The target was the bacterial addiction module toxin RelE: MFTVEYSKPARKALKAMPRNSAKLIFEKIEALAVDPFAANNNVRKLTQHPGYRLRVGDWRVVYLVQEEALLIAVVRIASRGDVYQ

The starting binder was a nanobody: EVQLVESGGGLVQPGGSLRLSCAASGFTFSEYWMYWVRQAPGKGLEWVATILPKPSNKYYVDSVKGRFTISRDNAKKSLYLQMNSLRAEDTAVYYCARLYDDGRDFDVEILGGLYRGQGTLVTVSS

Here is the predicted structure of the unmutated complex.
């Protein structure tokens, strides 16, 4: 079972989003931590970055996996509509 | 004010090595995840490596694994990238970077909302 660590931006996003969204994201990340490499239609390996993207409703979670440390490092969390301008 | 100043770039032959440095100021360096990103001519930003506050926690894009090593010295507020076995495709401007605290301008598919310096050019050519 993997340990999950959150970056400062990820923690701020979780605190700022609706409570029900944060709860669902925590639940999905905990499920991911059991086996981050299990087949999951909501997970994609990133092509231009190390790591993966998990889809939770309208939210996207970008994370890294360090297998040796059994660590999932959550980089950022953003909604689909939060486009960089 | 967050400031990041990269150095150590230059011209090197394929197979050669370079060590990049980054001096950080204006924030509590030891608390932040730090990144190296690069931009090849005419291309977008590519995420190269990340190091967490605990320096043993490091991540790399697949194309540089085994060749590049990210490191940090929290006492000196410095970030480093040791680049070995350099290839022509490693030619780029390299940036030391830190994510914004606020994720409002973040694009999940593309890294946005970064503090970064002016960069240091690495050219790998015969």
């Amino acid at each position: 079972m993997f340990t999950v660590e959150y970056s400062k931006p990820a923690r701020k996003a979780l605190k700022a989003m609706p409570r029900n969204s944060a709860k669902l994201i925590f639940e999905k990340i905990e499920a991911l931590a059991v086996d981050p490499f299990a087949a999951n239609n909501n997970v994609r390996k990133l092509t231009q970055h190390p790591g993966y993207r998990l889809r939770v409703g309208d939210w996207r979670v970008v994370y890294l996996v360090q297998e040796e440390a059994l660590l999932i490092a959550v980089v950022r969390i953003a909604s689909r509509g939060d486009v960089y301008q | 004010e967050v400031q990041l100043v990269e150095s150590g770039g230059g011209l090197v032959q394929p197979g050669g090595s370079l060590r990049l440095s980054c001096a950080a100021s204006g924030f509590t360096f030891s608390e932040y995840w730090m990144y190296w990103v690069r931009q090849a001519p005419g291309k977008g930003l590519e995420w190269v490596a990340t190091i967490l506050p605990k320096p043993s926690n490091k991540y790399y894009v697949d194309s540089v694994k085994g060749r590049f090593t990210i490191s940090r010295d929290n006492a000196k507020k410095s970030l480093y990238l040791q680049m070995n076995s350099l290839r022509a495709e490693d030619t780029a401007v390299y940036y030391c970077a830190r994510l914004y605290d606020d994720g409002r301008d973040f694009d999940v598919e593309i890294l946005g909302g970064l503090y970064r310096g002016q960069g240091t050019l690495v050219t790998v050519s015969s």

The site spanned a largely hydrophobic strand surface (target V62, L64 and A73 to V75), the neighboring target R76, a helix bearing target K8 and K12, and a loop containing target H49 and P50. Numbering is sequential along each chain rather than by an antibody scheme, and residues not marked as the target's belong to the binder. All structures and changes in binding were computed, not measured in the laboratory.

## Design 1: G103D, F106Y, V108I

In CDR3, G103 grazed target R76, F106 rested on target V62, R76 and A78, and V108 met target R53. The variant's predicted affinity was higher than the starting binder's, making it the current lead.

D103 formed a salt bridge and Y106 a hydrogen bond with target R76, although G112 lost its backbone bond there. I108 covered target R60, V62 and R76 to A78. Pairing the arginine while covering its nonpolar neighbors probably helped, but no substitution was isolated.

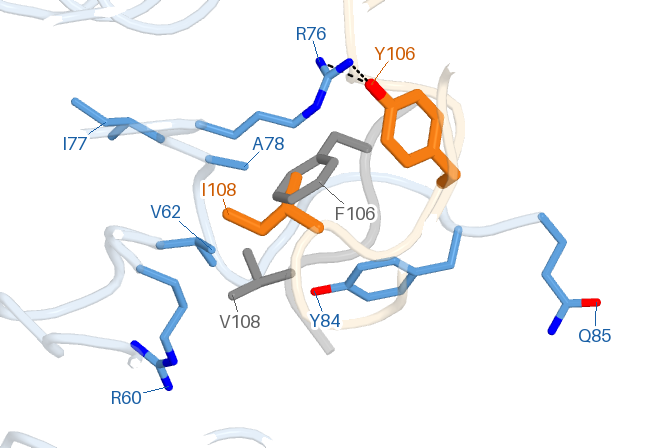
V108I and F106Y near target R60, V62 and R76 to A78, with old side chains gray, new ones orange and target residues blue. These views use one predicted model apiece and draw its polar contacts as dashes; some don't hold up in repeat predictions, and the text doesn't count them.

## Design 2: D105G

D105 in CDR3 only brushed target Q85. Set against the current lead, the variant was indistinguishable in modelled binding and was not kept. Glycine skimmed target D82 to Y84, apparently exchanging one marginal contact for another.

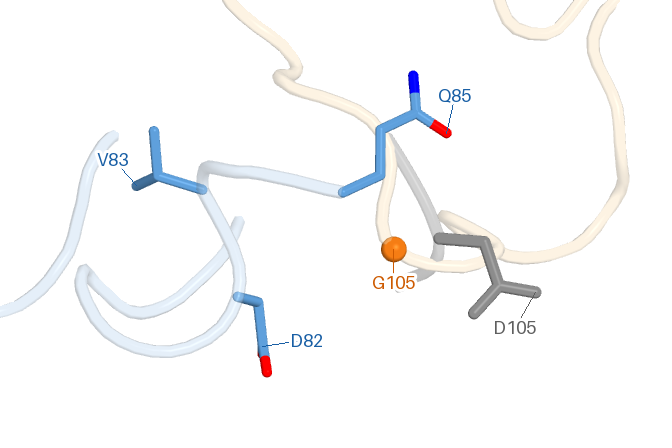
D105G beside target D82, V83 and Q85.

## Design 3: Y35L

Y35 in CDR1 made light contact with target V75. The leucine variant underperformed the current lead in predicted binding. It could not be placed reliably, and so faint an original contact did not explain the loss.

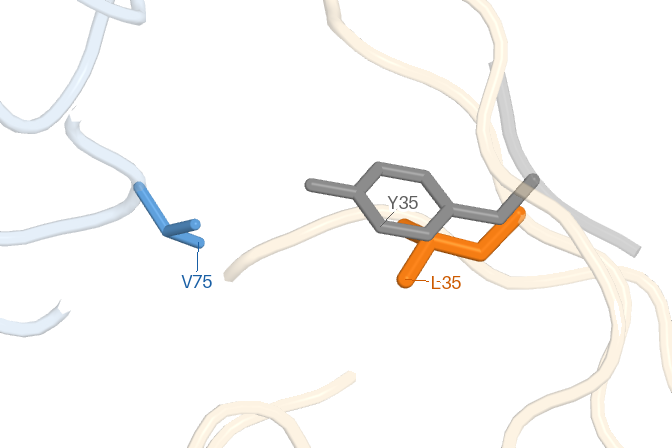
Y35L beside target V75.

## Design 4: Y59R, L99I, Y100Q

Y59 in CDR2 lay across target L64 to Q66, L71 and A73. In CDR3, L99 contacted target P9 and R76, and Y100 made a backbone hydrogen bond with that arginine. Computed affinity was far lower than the current lead's.

No dependable pose emerged. A charged arginine may have suited the mostly nonpolar patch under Y59 poorly, but either CDR3 substitution could also have contributed.

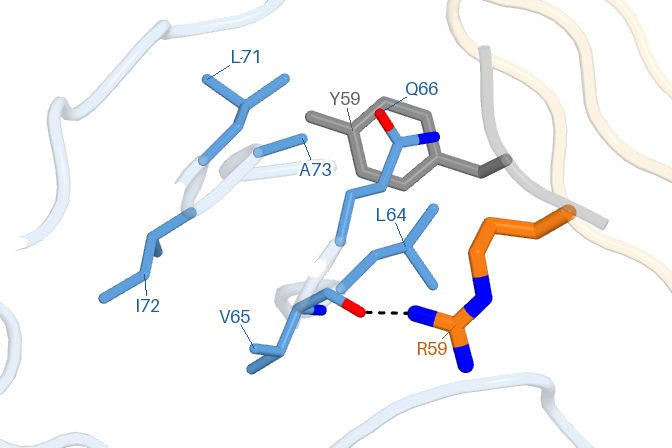
Y59R near target L64, Q66, L71 and A73.

## Design 5: I110G

I110 in CDR3 leaned on target Q48. Predicted binding was indistinguishable from that of the current lead, which stayed. Glycine only grazed target Q48 and H49, while W33 and L52 lost contact with target E5. The isoleucine seemed to contribute little in this pose.

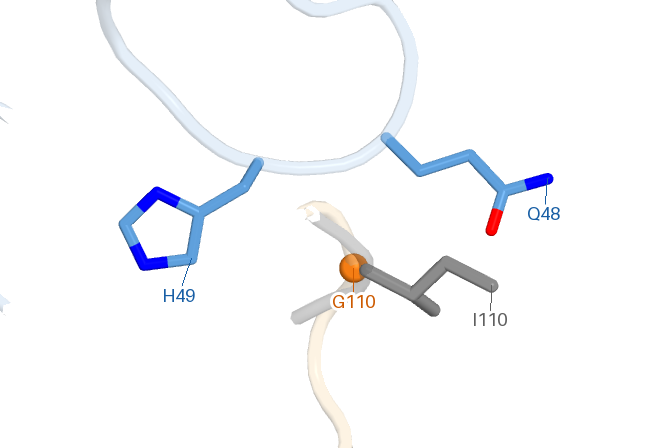
I110G beside target Q48 and H49.

## Design 6: T50S, Y59L, E109T

In CDR2, T50 brushed target L64 and Y59 covered the surrounding patch. E109 in CDR3 formed a salt bridge with target R44 and contacted target L46 and R53. The variant was predicted to underperform the current lead.

S50 remained marginal, L59 kept most of the patch, and T109 met target H49. L111 lost its backbone pairing with target Q48. Losing that bond, the salt bridge or the aromatic ring could each have mattered.

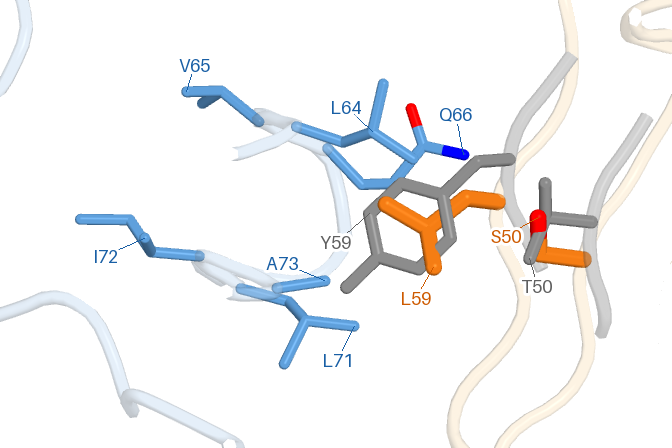
Y59L and T50S near target L64, Q66, L71 and A73.

## Design 7: I110T

Threonine replaced I110, which rested against target Q48. Expected affinity was about the same, and the current lead was retained. The smaller, more polar side chain kept that contact, again suggesting that this pose needed no hydrophobic bulk here.

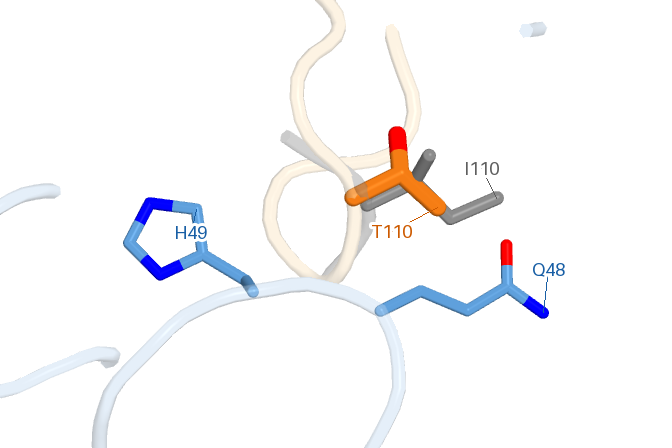
I110T beside target Q48 and H49.

## Design 8: E31Y, T50W, Y100Q

E31 in CDR1 formed a salt bridge with target K8, T50 skimmed target L64, and Y100 made its backbone bond with target R76. Against the current lead, modelled binding was inferior.

The pose was too uncertain to interpret. Tyrosine removed a charge partner for the lysine, and tryptophan may have crowded the interface, but the three effects could not be separated.

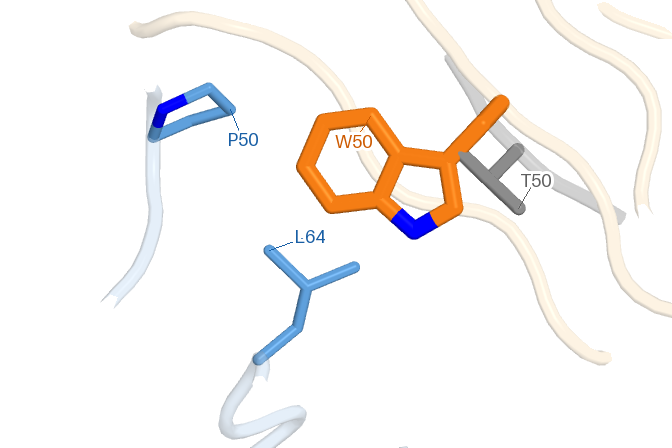
T50W near target P50 and L64.

## Design 9: Y100D, D105I, D107M

In CDR3, Y100 hydrogen-bonded with target R76, while D105 and D107 lightly touched target Q85 and Y84, respectively. The variant underperformed the current lead in computed binding.

M107 settled against target R76, which D100 and I105 only grazed. The missing hydrogen bond at position 100, or reduced negative charge near a basic surface, may have outweighed the new packing.

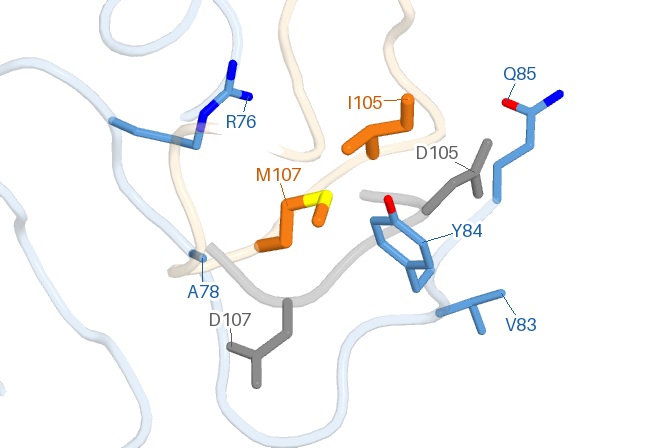
D107M and D105I near target R76, Y84 and Q85, with the old binder overlaid on the new pose.

## Design 10: Y32E

Y32 in CDR1 lay against target K8. Predicted affinity was higher, and the variant became the current lead. E32 formed a salt bridge with that lysine, and T50 closed onto target L64. A complementary charge probably served the lysine better than an aromatic ring had.

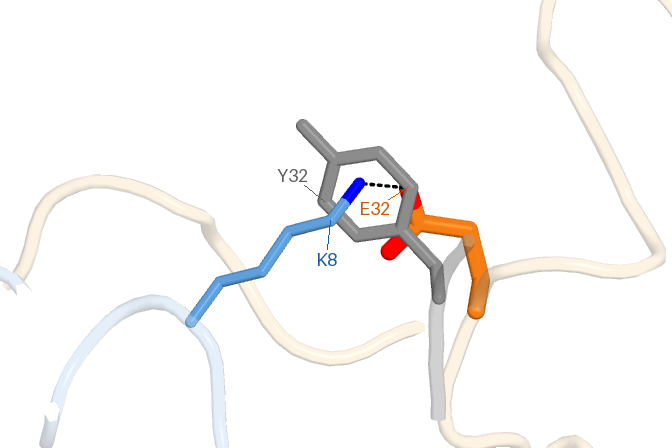
Y32E beside target K8.

## Design 11: Y106D, E109W, G112D

In the current lead's CDR3, Y106 had no consistent contact and G112 brushed target R76. E109 touched target L46 and formed salt bridges with target R53 and R60. The variant's modelled binding was far inferior.

The binder shifted, placing W109 on target R76 and A78, while neither new aspartate found a stable partner. The lost salt bridges were a plausible cost, and unpaired acids apparently offered no compensation.

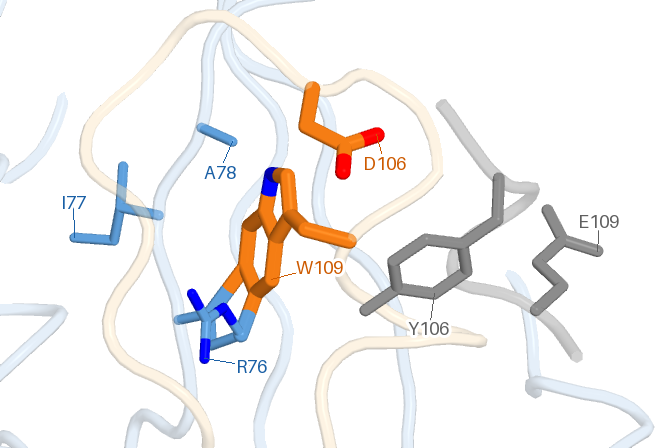
E109W and Y106D near target R76 to A78, with the old binder overlaid on the new pose.

## Design 12: D105G

D105, now without a steady target contact, was again replaced by glycine. This binder outperformed the current lead in predicted binding and replaced it.

The pose shifted. G105 only skimmed target P9, A13 and I77, but framework E46 reached target Q48, and W47 paired with that residue backbone to backbone. Glycine's flexibility may have let CDR3 rearrange. The same substitution had been neutral before Y32E, so its effect appeared to depend on the surrounding sequence.

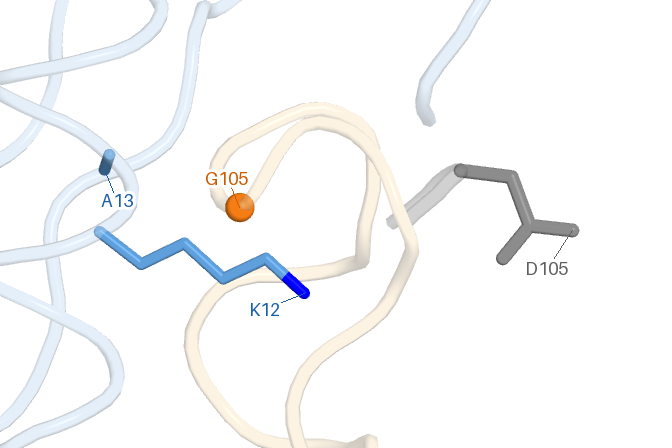
D105G near target K12 and A13, with the old binder overlaid on the new pose.

## Design 13: L99E, D103S, G112F

In CDR3, L99 sat against target P9 and V75, D103 grazed target K12, and G112 made a backbone bond with target R76. Computed affinity was far lower than the current lead's.

In a shifted pose, E99 gained a salt bridge with target R76, S103 brushed it, and F112 kept the backbone bond. However, Y106 lost its backbone pairing with target S79, and I110 left target V62 and R76. The new charge pair seemingly could not offset the disturbed loop.

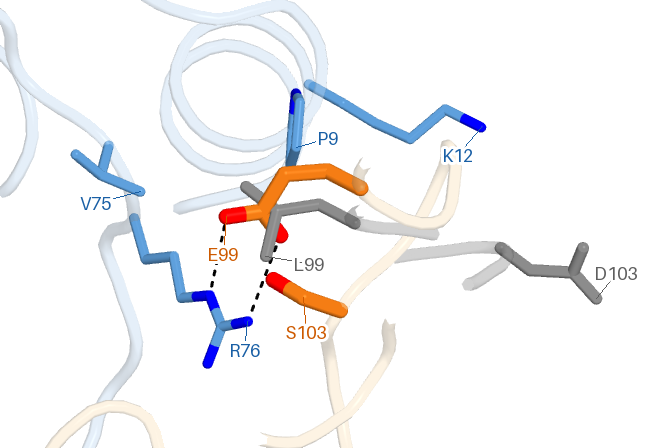
L99E and D103S near target P9, K12, V75 and R76.

## Design 14: G113L

G113 in CDR3 made a backbone hydrogen bond with target R76. Set against the current lead, the variant was far inferior in predicted binding.

Leucine rested on the arginine without that bond, and the backbone bonds from G112 to target R76 and Y106 to target S79 also disappeared. Glycine probably permitted a close approach or backbone shape that leucine could not.

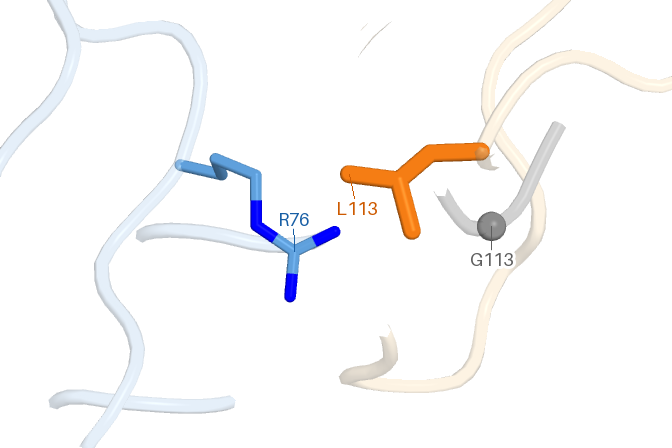
G113L beside target R76.

## Design 15: I110G

I110 now nestled against target R60, V62, R76 and A78. The glycine variant underperformed the current lead in modelled binding.

The binder moved, G110 merely skimmed target Q48 and H49, and E46 and W47 lost their hold on target Q48. Dispensable in the earlier pose, isoleucine apparently mattered once it covered the strand surface.

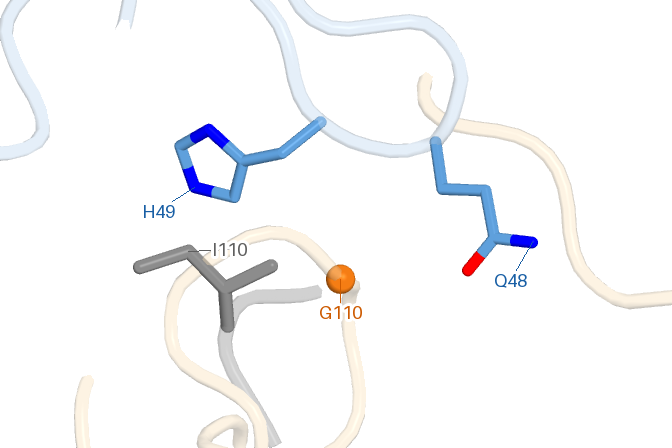
I110G near target Q48 and H49, with the old binder overlaid on the new pose.

## Design 16: Y59L, Y106W, I110Y

Y59 contacted target P50, L64 and Q66. Y106 lay against target A13, A16, M17 and W59 and paired with the backbone of target S79, while I110 covered the patch around target V62. Expected affinity was far lower than the current lead's.

The pose changed, with L59 on the patch around target L64, W106 on target V62, R76 and A78, and Y110 at target Q48. The larger CDR3 side chains may not have fitted their predecessors' sites, although Y59L could also have contributed.

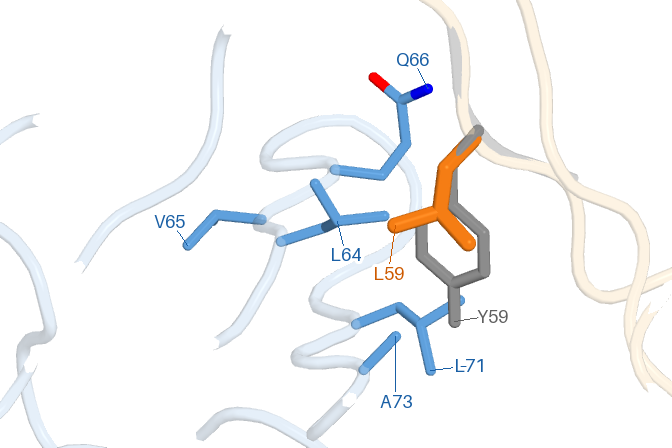
Y59L near target L64, Q66, L71 and A73, with the old binder overlaid on the new pose.

## Final design and target preferences

The best binder was design 12, carrying Y32E, G103D, D105G, F106Y and V108I: EVQLVESGGGLVQPGGSLRLSCAASGFTFSEEWMYWVRQAPGKGLEWVATILPKPSNKYYVDSVKGRFTISRDNAKKSLYLQMNSLRAEDTAVYYCARLYDDDRGYDIEILGGLYRGQGTLVTVSS

Its predicted binding was far better than the starting nanobody's, and its interface was modelled with moderate confidence.

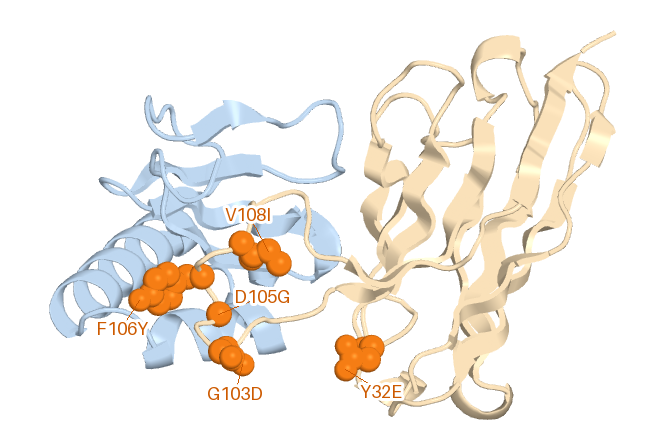
The final complex, with the target pale blue, the binder pale orange and side chains that differ from the start as orange spheres.

The predictions favored acidic side chains at binder positions 31 and 32, facing target K8, and aromatic or aliphatic cover for the strands from W33, Y59, L99 and I110. Y106 lay against the target helix and paired with target S79, while framework E46 and W47 held target Q48. Target R76 was surrounded by packing from I108 and I110 and by backbone bonds with Y100, G112 and G113. Single substitutions supported glutamate at 32, tyrosine at 35, glycine at 113 and, in the later sequence context, glycine at 105 and isoleucine at 110. The other preferences rested on contacts or combined substitutions.

The predictions disfavored bulk at 113 and removal of the side chain at 110 once it covered the strands. Less certainly, they disfavored replacing Y59, L99, Y100 or E109, which were changed only in combinations. Added charge appeared useful where it found a partner and left the surrounding packing and backbone bonds intact.